# Side-chain changes in a minibinder against a bacterial four helix bundle protein

The target is a bacterial four helix bundle protein.

Target sequence: MSSEFNRCDLRDRTTAFAIQVVHLYGSLPIKDRYDIQVAGKQIIRSGTSVAANYRKASRARSKADFISKIDICTQEADETLLWLEVLSKGCKLDLKEIKPLKQEANELIAIFVTMSKKSKD

Starting binder sequence: DDDDDDDDDDERFEFDLKLLEELVIAFILFLDELADDADDDDDDDDDDDDDDEDFDENDADLMDEAQDELIDAIIEIRLKAQ

The two are predicted to dock like this:
């Protein structure tokens, strides 16, 4: 299991996650729906931040900095879950893209938590 | 009220979706290019002590700026498509 934690695989997975978030955003019915527009902007930011902070982690020069950036990846993936919940339950959207994104966000969180724990000892 | 707008949205929506995807891919390629240039970190041979805010700050600023530009572009394109 842990042998699959190589950095290239997570670079690809965080990239795919950001693309999936943008695909969801492109599907949002934002016309005259300010609540959807606000949630959509937030989910773009949090979803792309996962990939961006993973790249910052790959540049970390100390263990503490690496752990900090990985924990930010966890926070941003969790915030993406929040905005998915807002879109589905608050804005009442039934979009096919939401469920796979929730599942992938949860999987990424589990990986990041494991990476953070392993780096702490 | 806005019947005329609905007829064209399908074609524009699909075009904008591909553009959004291309923007994300370009952003990711830029981040990967910064990481590949980080192979130059081997040339950073004097800072083993490393508190290293210096090195990370330049790349982190470039990444943050690129992300802000990406987000702004995505939102603007999507607003045009409505």
């Amino acid at each position: 299991m842990s042998s699959e934690f190589n950095r290239c695989d997570l670079r690809d997975r965080t990239t795919a996650f950001a693309i999936q978030v943008v695909h969801l955003y492109g599907s949002l019915p934002i016309k005259d729906r300010y609540d959807i527009q606000v949630a959509g902007k937030q989910i773009i930011r949090s979803g792309t931040s996962v990939a961006a902070n993973y790249r910052k982690a790959s540049r970390a020069r100390s263990k503490a900095d690496f752990i900090s950036k990985i924990d930010i990846c966890t926070q941003e993936a969790d915030e993406t879950l929040l905005w998915l919940e807002v879109l589905s339950k608050g804005c009442k959207l039934d979009l096919k893209e939401i469920k796979p994104l929730k599942q992938e966000a949860n999987e990424l969180i589990a990986i990041f938590v494991t990476m953070s724990k392993k780096s702490k000892d | 009220d806005d019947d005329d707008d609905d007829d064209d949205d399908d074609e524009r929506f699909e075009f904008d979706l591909k553009l959004l995807e291309e923007l994300v891919i370009a952003f990711i390629l830029f981040l990967d290019e910064l990481a590949d240039d980080a192979d130059d970190d081997d040339d950073d041979d004097d800072d083993d002590d490393d508190d290293d805010e210096d090195f990370d700050e330049n790349d982190a600023d470039l990444m943050d700026e690129a992300q802000d530009e990406l987000i702004d572009a995505i939102i603007e394109i999507r607003l045009k498509a409505q």

Every structure and outcome here is computed, so statements about binding are predictions rather than measurements.

## D2L, A35V and D64M

In the starting binder, loop residue D2 has no lasting target contact, A35 in helix 1 rests against target R59, and D64 in helix 2 forms a salt bridge with target K56. The candidate scores far below the starting design, which remains the current lead. It cannot be placed reliably on the target. Losing the salt bridge may contribute, but the three changes cannot be separated.

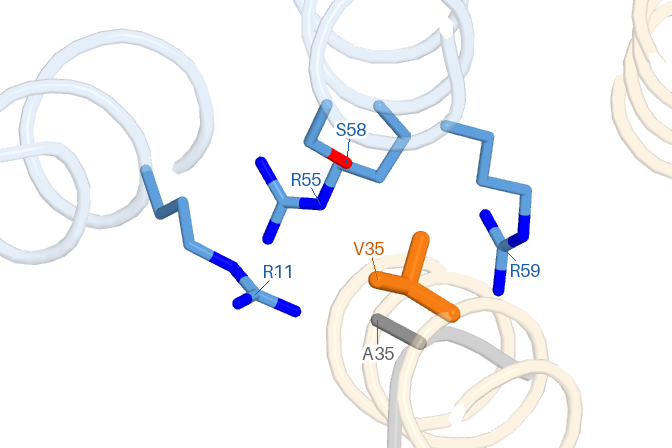
A35V, overlaid on the earlier pose near target R11, R55, S58 and R59, with the old side chain gray, the new one orange and target residues blue. In every panel, a dashed line is a polar contact in that particular model; the description keeps to bonds found in a majority of the models.

## I75F and R78I

In binder helix 2, I75 touches target K41, while R78 lies against target Y25, G26 and I30 and hydrogen-bonds to the target backbone at G26 and L28. This candidate is a poorer predicted binder and is dropped. F75 adds target I30 and Q37, but the binder shifts, gaining some contacts elsewhere and losing others. I78 keeps the packing without the hydrogen bonds, a plausible cost.

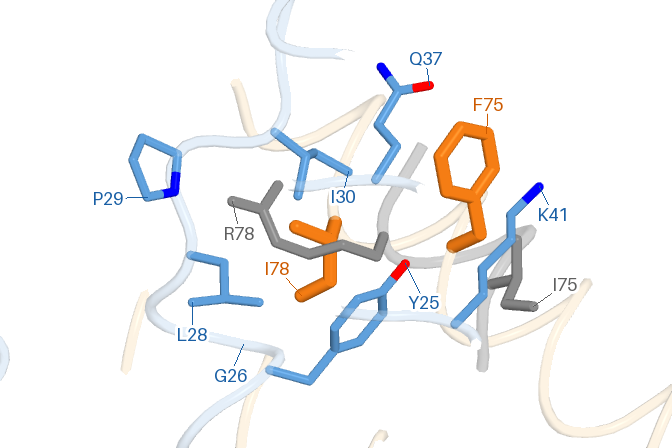
R78I and I75F beside target Y25, G26, I30, Q37 and K41.

## D42L

Binder D42 sits in a loop with no consistent partner on the target. The candidate scores level with the current lead, and the change is not kept. Leucine finds no partner either, which probably explains why removing the charge matters so little.

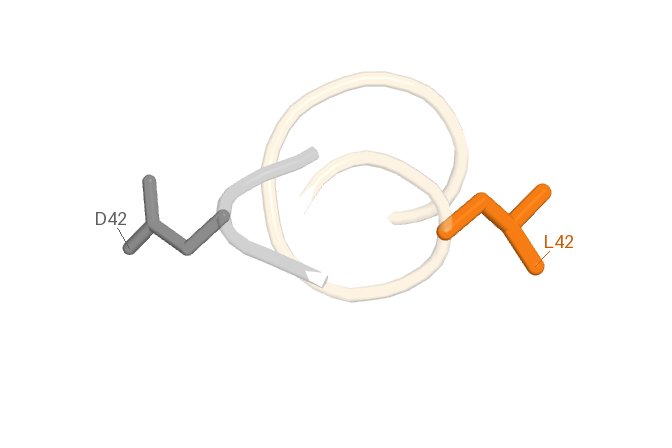
D42L, with the old binder overlaid on the new pose and no target residue close enough to draw.

## I28L

I28, in binder helix 1, touches target T15. With leucine here, the candidate is a better predicted binder and becomes the current lead. L28 retains T15 and reaches target A51, A52 and R55, while binder I74 picks up target V22. Leucine branches farther from the backbone than isoleucine, which seems to fit the same nonpolar volume more snugly into this patch.

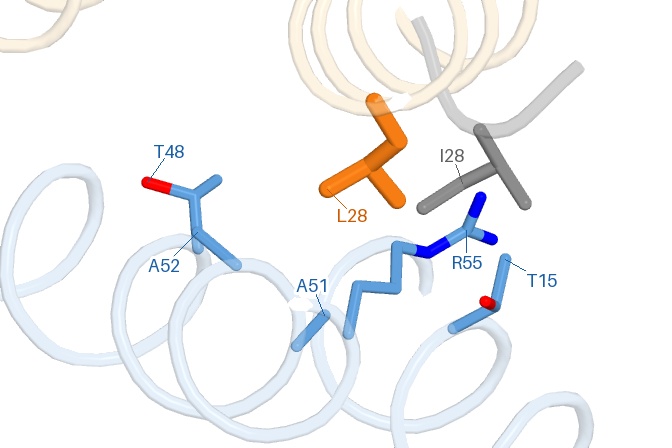
I28L among target T15, A51, A52 and R55.

## E21K

Binder E21, in helix 1, leans on target I19. Reversing its charge puts the candidate below the current lead, so glutamate stays. K21 still touches I19, and the contacts do not explain the decline. One possibility is that lysine is less welcome near a target face rich in positive side chains.

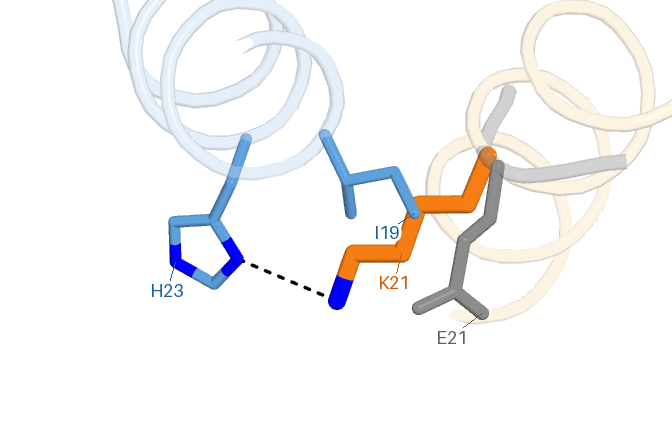
E21K near target I19 and H23.

## L28M and Q67W

Binder L28 occupies the patch formed by target T15, A51, A52 and R55. Q67, in helix 2, lies against target R45 and hydrogen-bonds to its backbone and to target T48 and S49. The candidate is a far poorer predicted binder and is discarded, with no dependable bound arrangement. Bulky tryptophan probably cannot reproduce glutamine's hydrogen bonds, though methionine may share the blame.

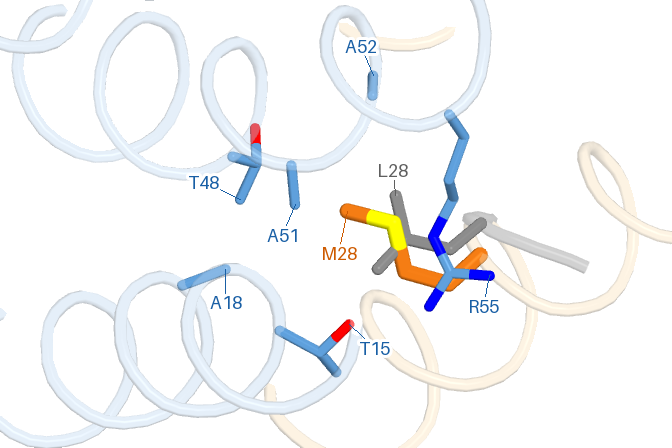
L28M among target T15, A18, A51, A52 and R55.

## A35D and Q67T

In the current lead, A35 only grazes target R59, while Q67 bonds to target R45, T48 and S49. Changing both gives a much lower-scoring candidate, which is set aside. Its placement on the target is uncertain. Threonine is polar but may be too short to reach glutamine's partners, and aspartate tends to destabilize helices.

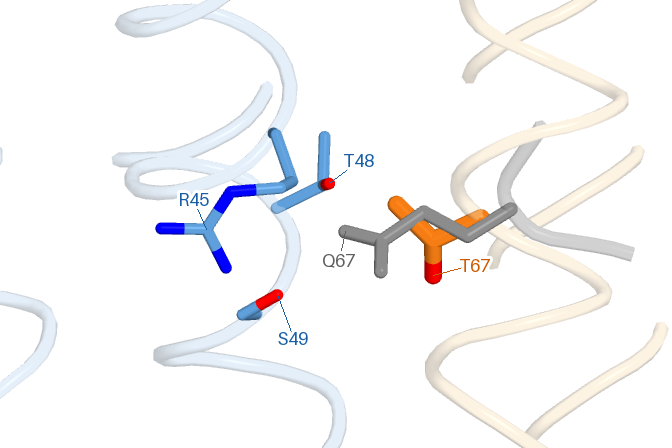
Q67T beside target R45, T48 and S49.

## L28N, M63L and I74M

Binder L28 fills the patch around target A51. In helix 2, M63 touches target K56, and I74 meets target V22, Y25 and I44. The candidate falls far below the current lead and is not kept. No convincing complex emerges. Burying asparagine's polar amide in a largely nonpolar patch is a likely cost, although the other changes may also matter.

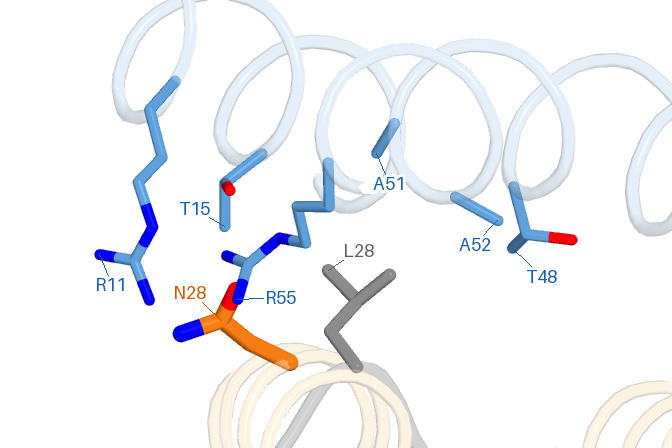
L28N, overlaid on the earlier pose near target T15, A51, A52 and R55.

## L28D

Here only binder L28 changes, at its contact with target T15, A51, A52 and R55. The result is a far poorer predicted binder, and leucine stays. The candidate has no well-defined position on the target. Aspartate presumably gives up nonpolar packing and is costly to strip of water, even with positive R55 nearby.

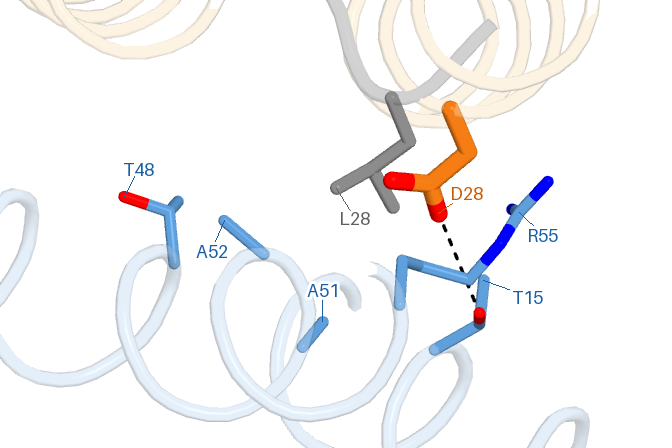
L28D among target T15, A51, A52 and R55.

## D39E

D39, in binder helix 1, forms a salt bridge with target R61. Lengthening it leaves predicted binding about the same, and the current lead stands. E39 only brushes R61, suggesting that this particular bridge contributes little.

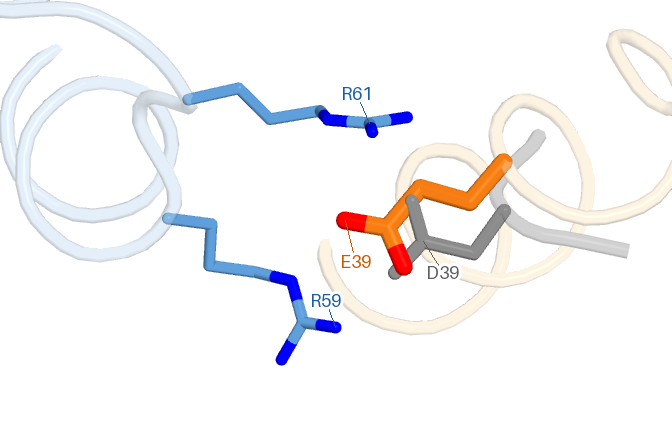
D39E near target R59 and R61.

## D36T and Q67V

Binder D36, in helix 1, makes marginal contact with target R59, and Q67 hydrogen-bonds to target R45, T48 and S49. This candidate scores far below the current lead and is dropped. Its binding mode is unresolved, but valine's side chain cannot form hydrogen bonds. Tryptophan, threonine and valine at position 67 all accompany large losses, which implicates the missing glutamine, although none is tested alone.

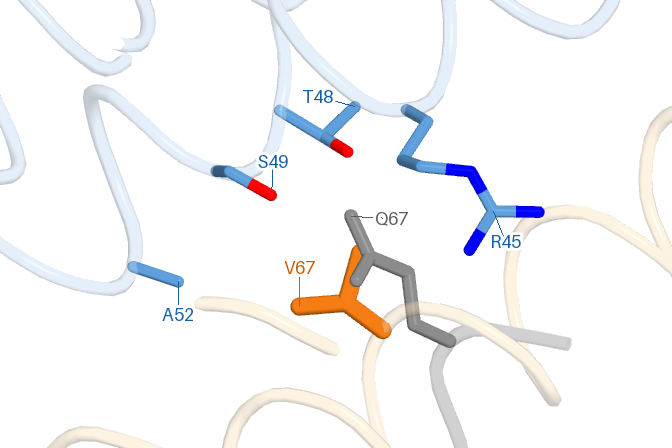
Q67V beside target R45, T48, S49 and A52.

## F13L, L17G and M63F

Binder loop residue F13 touches target G26, L17 in helix 1 touches target H23, and M63 touches target K56. The candidate is a comparable predicted binder, and the changes are not adopted. L13 skims G26, G17 makes a backbone hydrogen bond to H23, and F63 settles against target A52. These positions may be tolerant, or gains and losses may cancel.

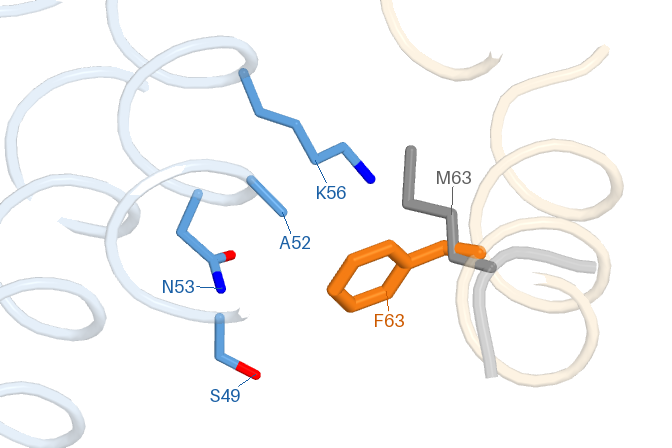
M63F near target S49, A52, N53 and K56.

## L20D and E21Y

These neighbors in binder helix 1 rest on nonpolar residues, L20 on target V22 and E21 on target I19. Predicted binding is far poorer, so both original residues remain. No trustworthy placement is found. Putting charged aspartate against valine is a likely cause, though the bulk of tyrosine could contribute.

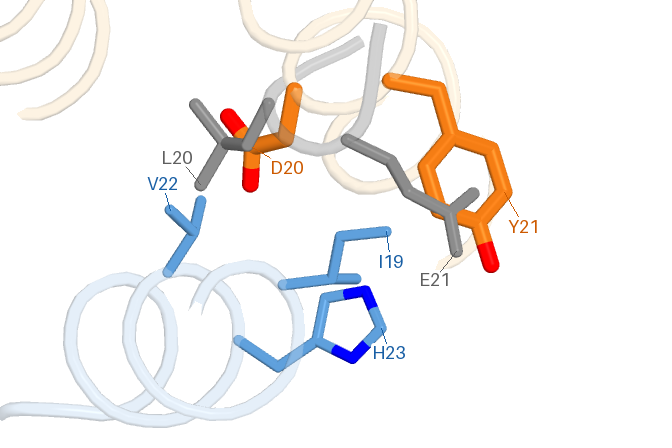
E21Y and L20D beside target I19, V22 and H23.

## L17Y and A35I

Toward opposite ends of binder helix 1, L17 touches target H23 and A35 grazes target R59. The candidate scores above the current lead and replaces it. Y17 lies against target H23 and G26, with a backbone hydrogen bond to H23, while I35 contacts target R55, K56 and R59. Elsewhere, binder D42 gains a salt bridge with target R61, and binder I75 reaches target Y25. Both larger side chains appear to cover more target surface, and either could account for the gain.

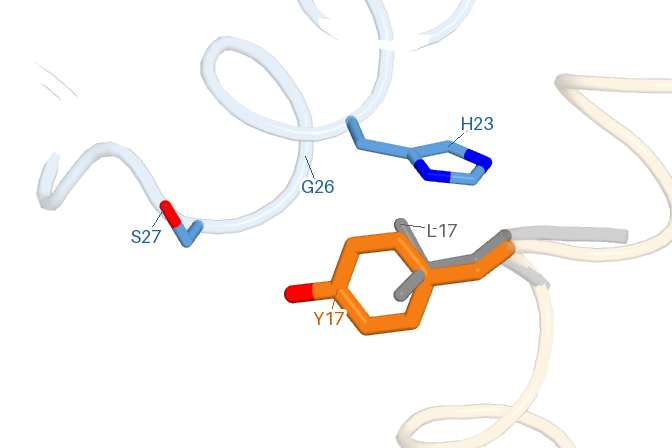
L17Y beside target H23, G26 and S27.

## F27Y, D42L and I74V

Binder F27, in helix 1, touches target A52. D42 now pairs with target R61, and I74 meets target V22, Y25 and I44. Together the changes give a better predicted binder, which becomes the current lead. Y27 lightly contacts target T48 and A52, L42 has no lasting partner, and V74 keeps isoleucine's neighbors. Binder F15 gains target G26 and Y17 hydrogen-bonds to target S27, while binder L28 loses target A52. The changed residues' own contacts do not explain the improvement; a subtle resettling of the interface might.

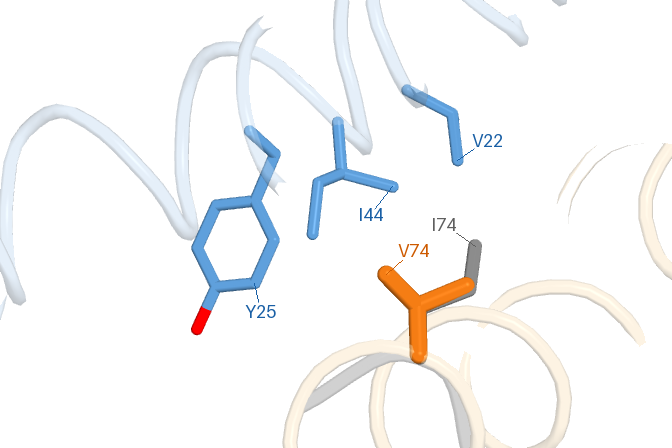
I74V among target V22, Y25 and I44.

## R78D

Binder R78 still lies along target Y25, G26 and I30, bonding to the target backbone at G26 and L28. With aspartate, the candidate scores far below the current lead, so arginine is retained. The complex cannot be modelled with confidence. Like isoleucine earlier, aspartate lacks arginine's reach and hydrogen-bond donors, and its negative charge probably suits backbone carbonyls poorly.

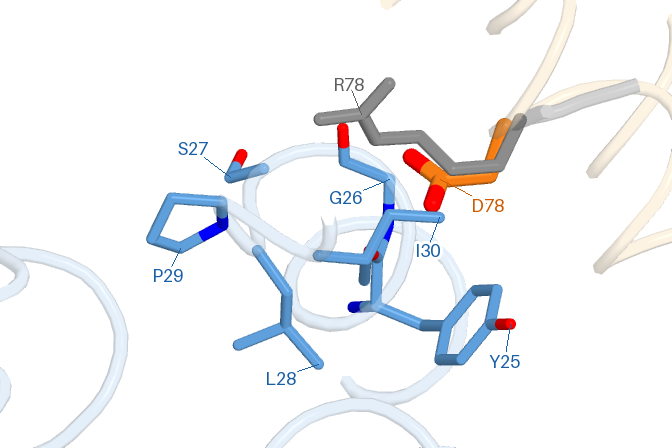
R78D beside target Y25, G26, L28 and I30.

## I25A, Y27I and L42V

In binder helix 1, I25 rests on target I19 and Y27 skims target T48 and A52, while loop residue L42 has no regular partner. This candidate is a far poorer predicted binder and is discarded, with no reliable fit to the target. Alanine may leave I19 underpacked, but its effect cannot be separated from the others.

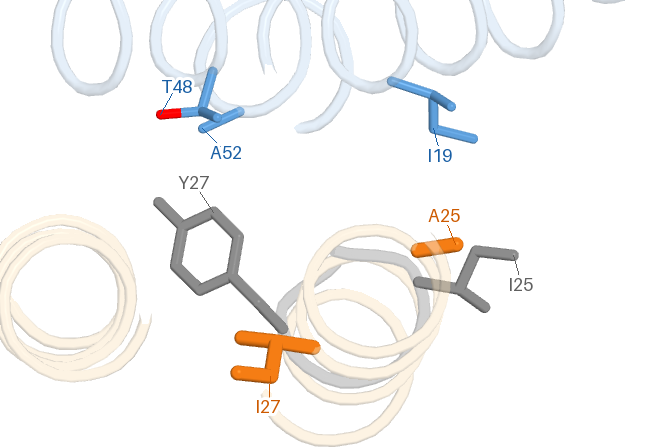
I25A and Y27I near target I19, T48 and A52.

## The design carrying L17Y, F27Y, I28L, A35I, D42L and I74V

The best design overall combines these six changes. It scores far above the starting binder, and its interface is predicted with confidence.

Final binder sequence: DDDDDDDDDDERFEFDYKLLEELVIAYLLFLDELIDDADDDLDDDDDDDDDDEDFDENDADLMDEAQDELIDAVIEIRLKAQ

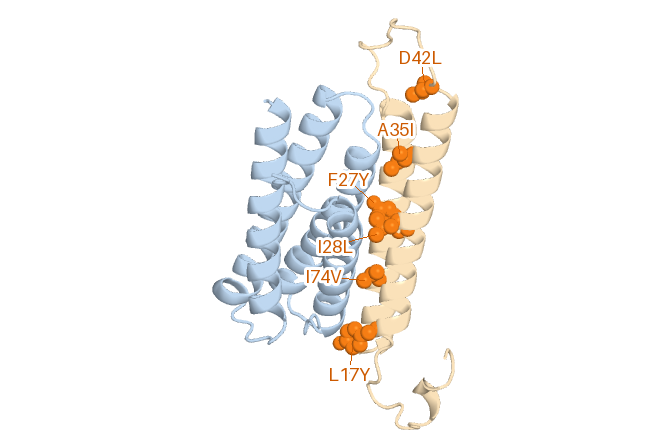
The whole final complex, with the target pale blue, the binder pale orange and side chains that differ from the start as orange spheres.

The predictions favor two binder helices presenting a largely nonpolar face. Binder L20, V24 and I25 cover the surface around target I19 and V22, while I71, V74 and I75 cover target Y25, K41 and I44. The clearest preference is for leucine at binder position 28, against target T15, A51 and R55. Tyrosine at 17 and isoleucine at 35 are favored as a pair.

Polar contacts complete the modelled interface. Binder D32, D36 and D39 supply negative charge to the target's arginines, although D39 tolerates glutamate. The predictions favor keeping R78 for its bonds to the target backbone and, on less direct evidence, Q67 for target R45, T48 and S49. They argue against lysine at binder position 21, aspartate at 28 or 78, and probably any charge at 20 or replacement of Q67 that sacrifices its hydrogen bonds.